Q: What is the target?

A: It is bacterial uL18, a protein of the large ribosomal subunit. The site is a surface of strands and neighbouring loops, with exposed tyrosines and several arginines.

Q: The binder is a nanobody, numbered sequentially rather than by an antibody scheme.

Target sequence: MRADAKRAARVRRHGRVRKKVSGTADRPRLAVYRSNRHIYAQLVDDGAARTLASASDLALAEGDKKVRAKQVGATLAERARAAGVDRAVFDRGGRLYHGRVKELADGAREGGLHI

Starting binder: QVQLVESGGGLVQAGGSLRLSCAASGYTSSIFLMGWFRQAPGKEREGVAAMFLNTGHLLYADSVKGRFTISRDKGKNTVYLQMDSLKPEDTATYYCAAISSSSGDRQFEHWGQGTQVTVSS

Backbone model:
Amino acid sequence: MRADAKRAARVRRHGRVRKKVSGTADRPRLAVYRSNRHIYAQLVDDGAARTLASASDLALAEGDKKVRAKQVGATLAERARAAGVDRAVFDRGGRLYHGRVKELADGAREGGLHI
Amino acid sequence: QVQLVESGGGLVQAGGSLRLSCAASGYTSSIFLMGWFRQAPGKEREGVAAMFLNTGHLLYADSVKGRFTISRDKGKNTVYLQMDSLKPEDTATYYCAAISSSSGDRQFEHWGQGTQVTVSS
């Protein structure tokens, strides 16, 4: 409990000031979340506080995490198209744009989502 | 702060059912994603089910799809995991976890203490 609060305060103190990524209905924010074994994503309209589409690799068999992350990106692009969305702004929050997060973004682009 | 407390674990015969509960308290309006994880002795902790709280979208591991159901009470900060057709391989400590706006790396950082589920053959 106290460690979580200290960690959050430390992040705020050490985060640099920059423009916050914001999503709209026409160009939602692609936000990516992780656990050690899994990756989760959603497309968010921040103005409406609404998720337009989401995807994860929980339903996938074991296998390479990066391959699964790329497939999650492709699935997200398919669901975005079904929701009438063809573009997004990628939220690189936390500055951890590599590995599985990058693979997910690449999969979304290959699936037709303009990021 | 977000605090999570699991309950509902126990000993059950194969084929039986259990319902786990996870009560969230603290800054719960900041929670984006809640999930259930499990860890058997000597194995990695693995994701079982998850719910995006803003859309209600549900996600399941293949090994539990069709047998387990994640749900929540409307207006309450409690999520459930209904576990049906339990098998001995479902034996594990089950954890509730959450990602909130204070989760710096966008990873599951809030964890309950765990509740033991034991499925005997």

How are mutations compared?

A: Each step is made on the incumbent, the best design so far, and judged against it. All structures and binding outcomes here are computed predictions, with no assay behind them.

Q: The first step pairs L33→W in CDR1 with F52→M in CDR2. Binder L33 has no steady contact, while F52 lies against target Y33 and Q42. With both mutations present, would this be a poorer binder?

A: Yes, a poorer one is predicted. The variant has no reliable pose, and the two effects cannot be separated. The starting design stays.

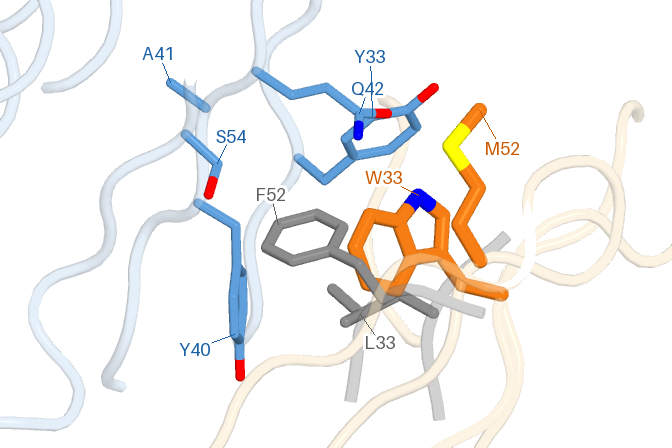
Binder L33→W and F52→M near target Y33, Y40 and Q42, with old side chains gray, new ones orange and target residues blue. Throughout, dashed lines are the polar contacts of just the one model drawn; the description keeps to bonds found in a majority of the models.

Q: Do L33→N and F52→N, at the same two positions, make it bind better?

A: No, predicted binding is far worse, and the placement is again uncertain. Replacing two hydrophobic side chains with small amides may cost packing at either position. Neither is kept.

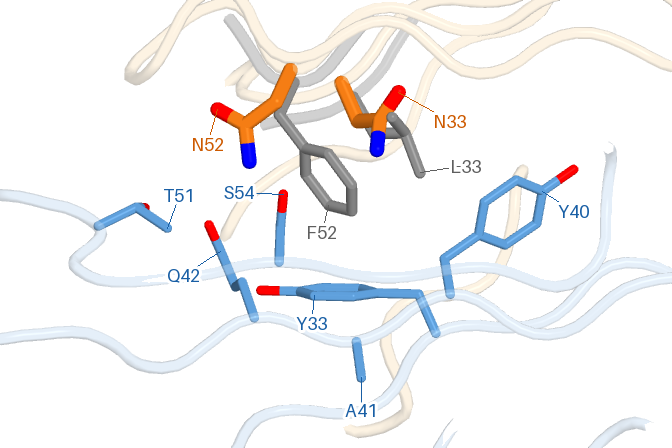
Binder L33→N and F52→N, laid onto the earlier pose, near target Y33, Y40 and Q42.

Q: Is binding lower or higher after L33→F alone, where the leucine has no regular partner?

A: Lower, in the prediction, so leucine stays. No dependable pose shows why, though a ring may be too bulky here.

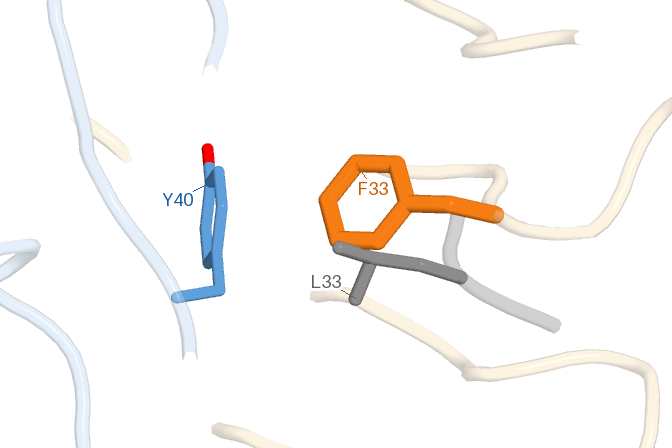
Binder L33→F near target Y40.

Q: Binder I99, in CDR3, rests on target Y33. After I99→M, how well does it bind?

A: Probably far less well, and it is dropped. The model cannot place this variant with confidence. Perhaps branched isoleucine supports the tyrosine ring better than flexible methionine does.

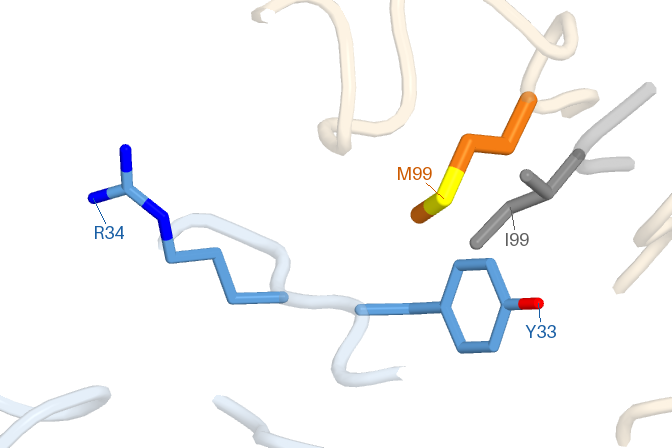
Binder I99→M beside target Y33 and R34.

Q: Binder E109, also in CDR3, makes no lasting target contact. Suppose E109→W were present. Would binding suffer?

A: Yes, it is predicted to suffer greatly, and no trustworthy pose emerges. Contacts do not explain this, although losing a negative charge could matter against an arginine-rich site. Glutamate stays.

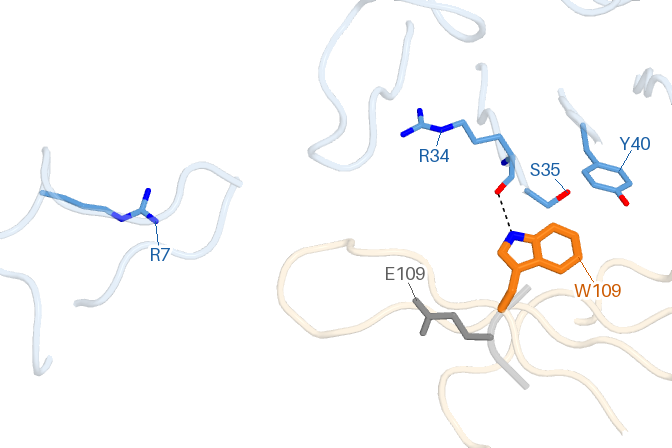
Binder E109→W with target R7, R34, S35 and Y40.

Q: Binder Q107 in CDR3 leans on target R34. Does Q107→D improve binding?

A: No, it is predicted to bind worse. The aspartate still packs against R34 and forms salt bridges with target R34 and R95, and binder E44 gains packing on target R37. However, binder T55 loses its packing on target T51, and binder D105 its backbone hydrogen bond to R34. Those losses may outweigh the new charge pairs. Glutamine stays.

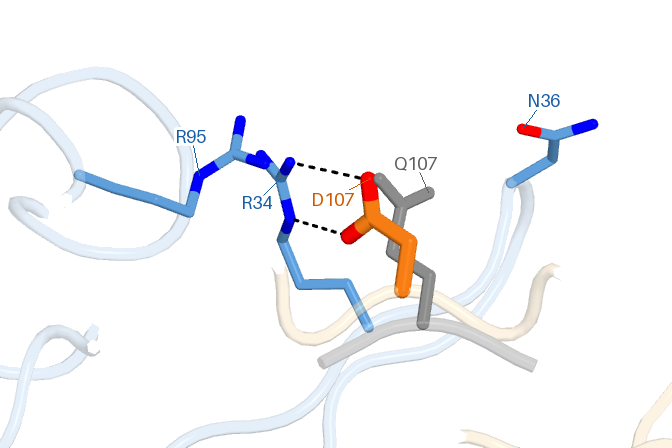
Binder Q107→D with target R34, N36 and R95.

Q: Binder F32 in CDR1 touches target Y33, and binder L59 in CDR2 touches target Y40. Is binding lower or higher after F32→Y with L59→R?

A: Much lower, as modelled, and the pose is unresolved. Both mutations add polarity against a tyrosine ring, so either could be responsible. Both are dropped.

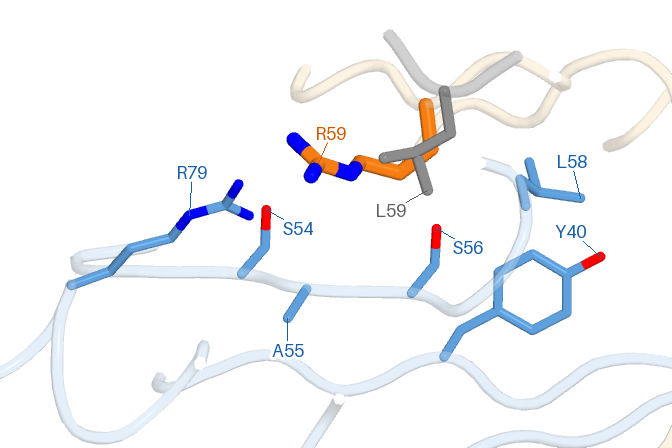
Binder L59→R near target Y40, S54, A55, S56 and L58.

Q: Binder A50 in CDR2 only grazes target Y40. How well does it bind after A50→V?

A: Probably far better than before. Valine now packs against Y40, and its extra methyl groups plausibly fill a gap that alanine leaves beside the ring. This variant becomes the incumbent.

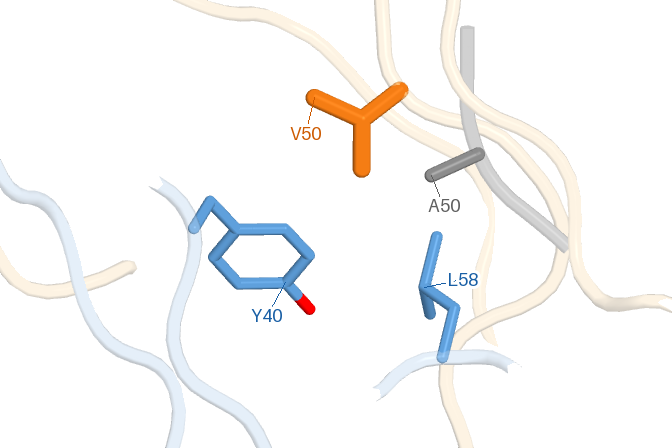
Binder A50→V beside target Y40 and L58.

Q: Suppose F52→M were made alone, replacing the ring that meets target Y33 and Q42. Would that give a poorer binder?

A: Yes, the prediction is poorer. Methionine keeps Q42 but loses Y33. Binder E46 gains packing on target R37, while binder D105 loses a salt bridge with target R34. The broad phenylalanine ring seems better able to span both partners, and it stays.

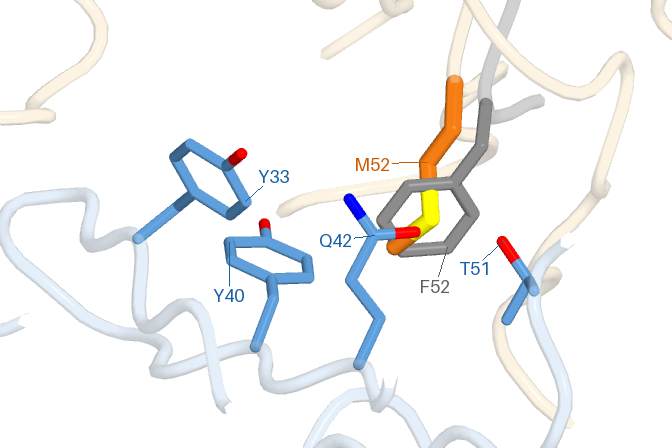
Binder F52→M with target Y33, Y40, Q42 and T51.

Q: Binder L59 still sits against target Y40. Does L59→V strengthen binding?

A: No, computed binding is far weaker. Valine touches target L58 instead of Y40. Binder E44 also loses its salt bridge with target R37, and binder F108 its packing on target S35. Leucine's longer reach is probably needed to cover the tyrosine, so it is retained.

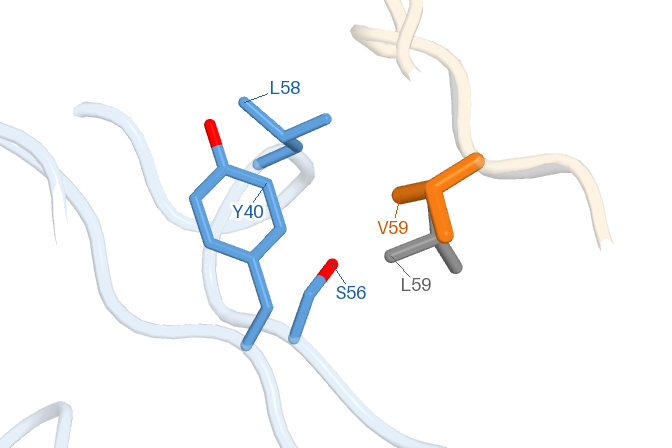
Binder L59→V with target Y40, S56 and L58, the old binder laid onto the new pose.

Q: Binder N54 in CDR2 brushes target R29, Q42, V44 and A49, and binder G104 in CDR3 brushes target G93 and G94. Is binding lower or higher after N54→Q with G104→R?

A: Higher, the model predicts, and both join the incumbent. Q54 hydrogen-bonds to target R29 and D46, while R104 finds no steady partner. A longer amide that can both donate and accept hydrogen bonds suits that charged pair, but this step cannot assign the credit.

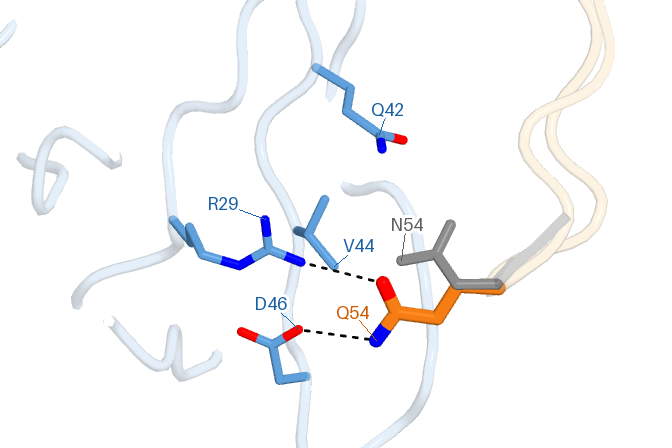
Binder N54→Q with target R29, Q42, V44 and D46.

Q: Binder H57 in CDR2 packs against target T51 and S54 and hydrogen-bonds to S54. After H57→A, how well does it bind?

A: Probably better, and the mutation is carried forward. Alanine keeps only the T51 contact, so the contacts do not account for the gain. A smaller side chain may let the loop settle more comfortably.

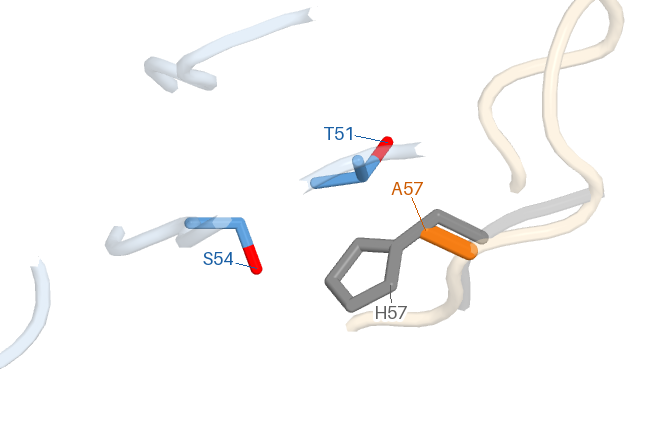
Binder H57→A beside target T51 and S54.

Q: Binder R106 in CDR3 packs against target Y33, forms a salt bridge with target D91 and pairs backbone to backbone with target R34. It also sits near the like charge of target R29. Would R106→N make a poorer binder?

A: No, one predicted to be about as good. Asparagine keeps the Y33 packing and backbone pairing, and hydrogen-bonds to the backbone of target V32. The salt bridge and repulsion both go, and binder F32 loses contact with Y33. Gains and losses may cancel, and R106 stays.

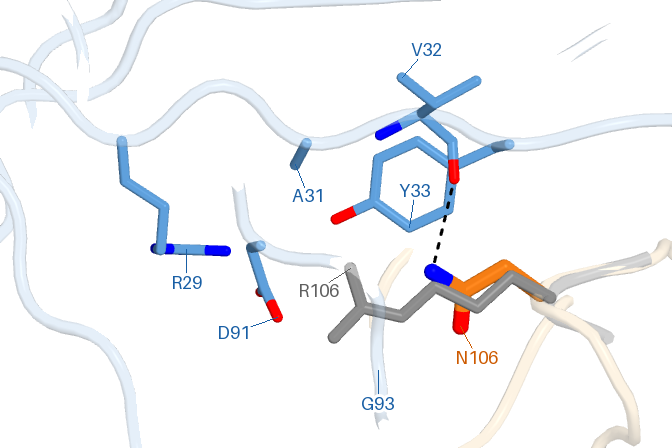
Binder R106→N with target R29, V32, Y33 and D91.

Q: Binder Q54 hydrogen-bonds to target R29 and D46. Does Q54→G help binding?

A: No, predicted binding falls. Glycine loses those bonds and only skims target A49. This suggests the glutamine side chain contributes, though glycine may also loosen the loop. Q54 stays.

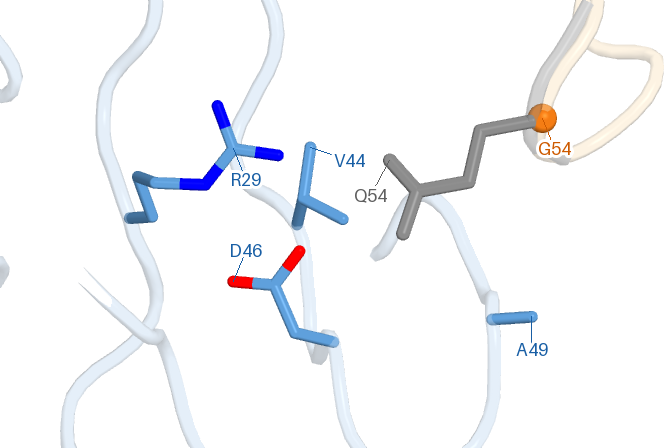
Binder Q54→G with target R29, V44, D46 and A49.

Q: Binder V50 lies against target Y40. Is binding lower or higher after V50→I?

A: Neither; the prediction is essentially the same. Isoleucine also packs against Y40, so valine apparently fills the useful space already. V50 is kept.

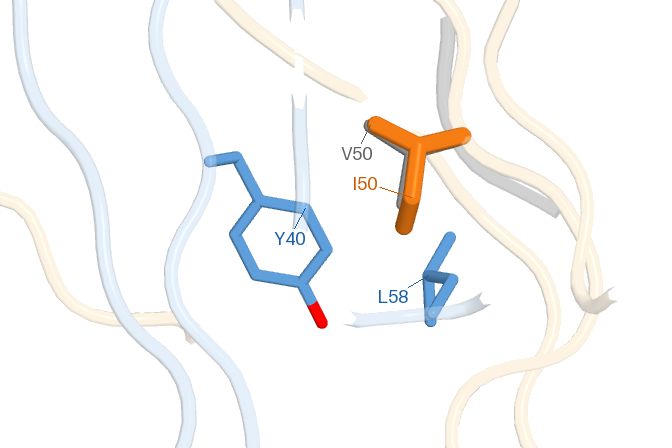
Binder V50→I beside target Y40 and L58.

Q: In the incumbent, binder L33 now touches target Y33, and binder D105 in CDR3 forms salt bridges with target R34 and R95. How well does it bind after L33→A with D105→S?

A: Probably less well. Alanine makes no steady contact, and serine trades the salt bridges for a backbone hydrogen bond to R34. Lost packing, lost charge pairing or both could explain it. Neither mutation is kept.

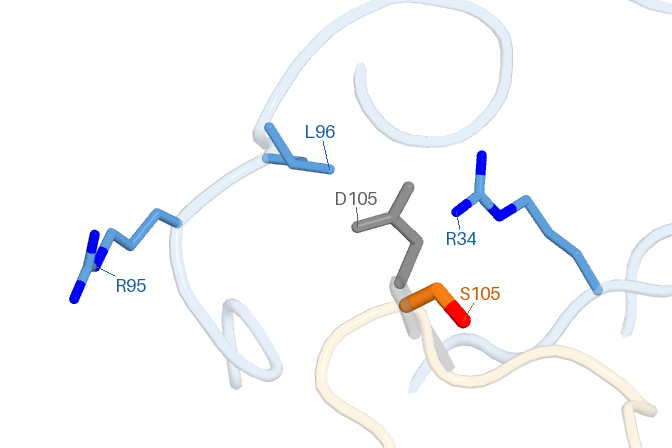
Binder D105→S with target R34, R95 and L96.

Q: Binder L59 now covers target Y40 and A55, while binder S103 in CDR3 has no consistent contact. Suppose L59→Q and S103→L were present. Would binding be poorer?

A: Yes, far poorer in the prediction. Q59 leaves Y40, packs against target A55 and S56, and hydrogen-bonds to target S54, S56 and the A55 backbone. L103 finds no steady partner. The binder shifts: its I99 leaves target Y33, its D105 loses the salt bridge to target R34, and its R106 moves away from target R29. Glutamine may draw it out of position, but the mutations are not separated. Both are dropped.

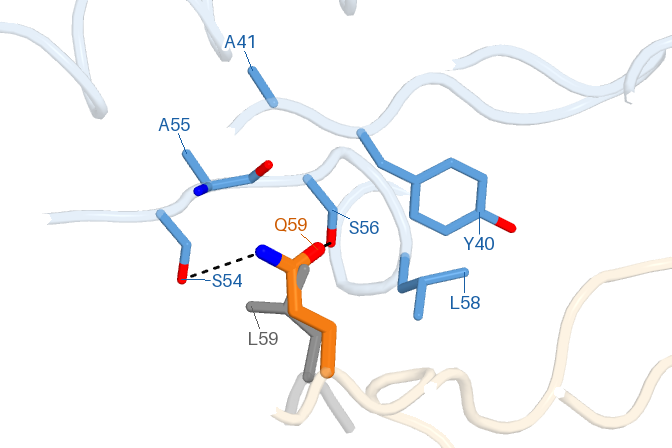
Binder L59→Q with target Y40, S54, A55 and S56.

Q: Binder F52 meets target Y33 and Q42. Binder F108 in CDR3 packs against target S35 and Y40 and pairs with the backbone of target R34. Do F52→N and F108→L improve binding?

A: No, it is predicted to be far worse, with no convincing pose. Removing both rings probably strips packing from the tyrosines, though each one's share is unknown. The incumbent stands.

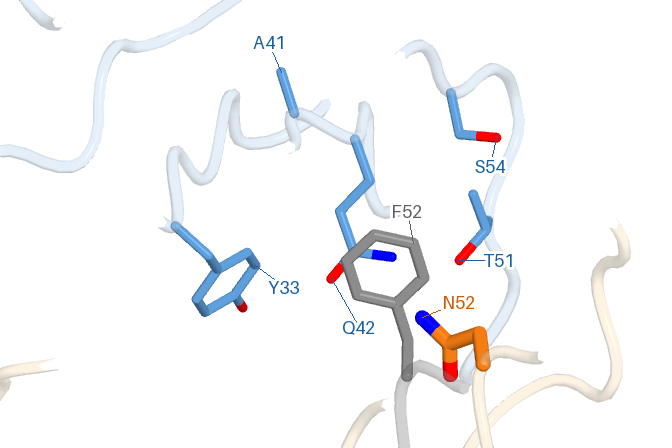
Binder F52→N with target Y33, Q42, T51 and S54.

Q: Which design is best overall?

A: The one carrying A50→V, N54→Q, H57→A and G104→R. Its modelled interface is confident, and it is predicted to bind far better than the start.

Final binder: QVQLVESGGGLVQAGGSLRLSCAASGYTSSIFLMGWFRQAPGKEREGVAVMFLQTGALLYADSVKGRFTISRDKGKNTVYLQMDSLKPEDTATYYCAAISSSSRDRQFEHWGQGTQVTVSS

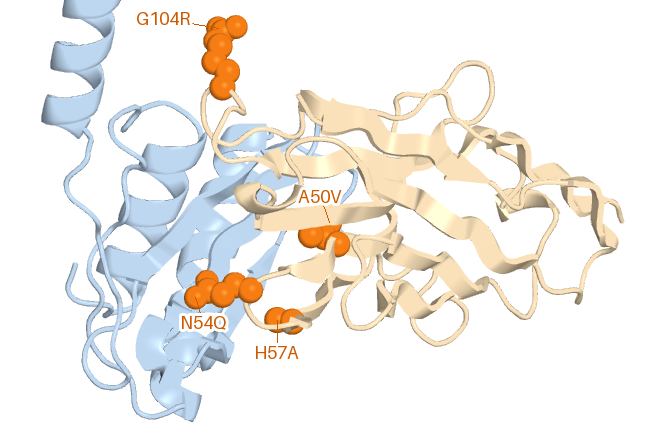
The whole final complex, with the target pale blue, the binder pale orange and side chains that differ from the start as orange spheres.

Q: What does this target want from a binder?

A: The predictions favor close hydrophobic packing around its two tyrosines. Target Y33 is met by binder F32, L33, F52, I99 and R106, and target Y40 by binder V50, L59 and F108. Shape matters: valine or isoleucine at 50, phenylalanine over methionine at 52, leucine over valine at 59, and isoleucine over methionine at 99.

Around that core, they favor glutamine at binder 54, reaching target R29 and D46, and alanine over histidine at 57. Binder 106 accepts arginine or asparagine, and, like F108, pairs with the backbone of target R34. The best design also keeps binder D105 against target R34 and R95, and framework E44 against target R37, although neither is tested alone. Binder R104 has no demonstrated role.

The predictions argue against rings at binder 33 or 109, aspartate at 107 and, from paired mutations only, polar replacements at 52 or 59. Extra hydrogen bonds and salt bridges do not reliably help when existing packing is lost along the way.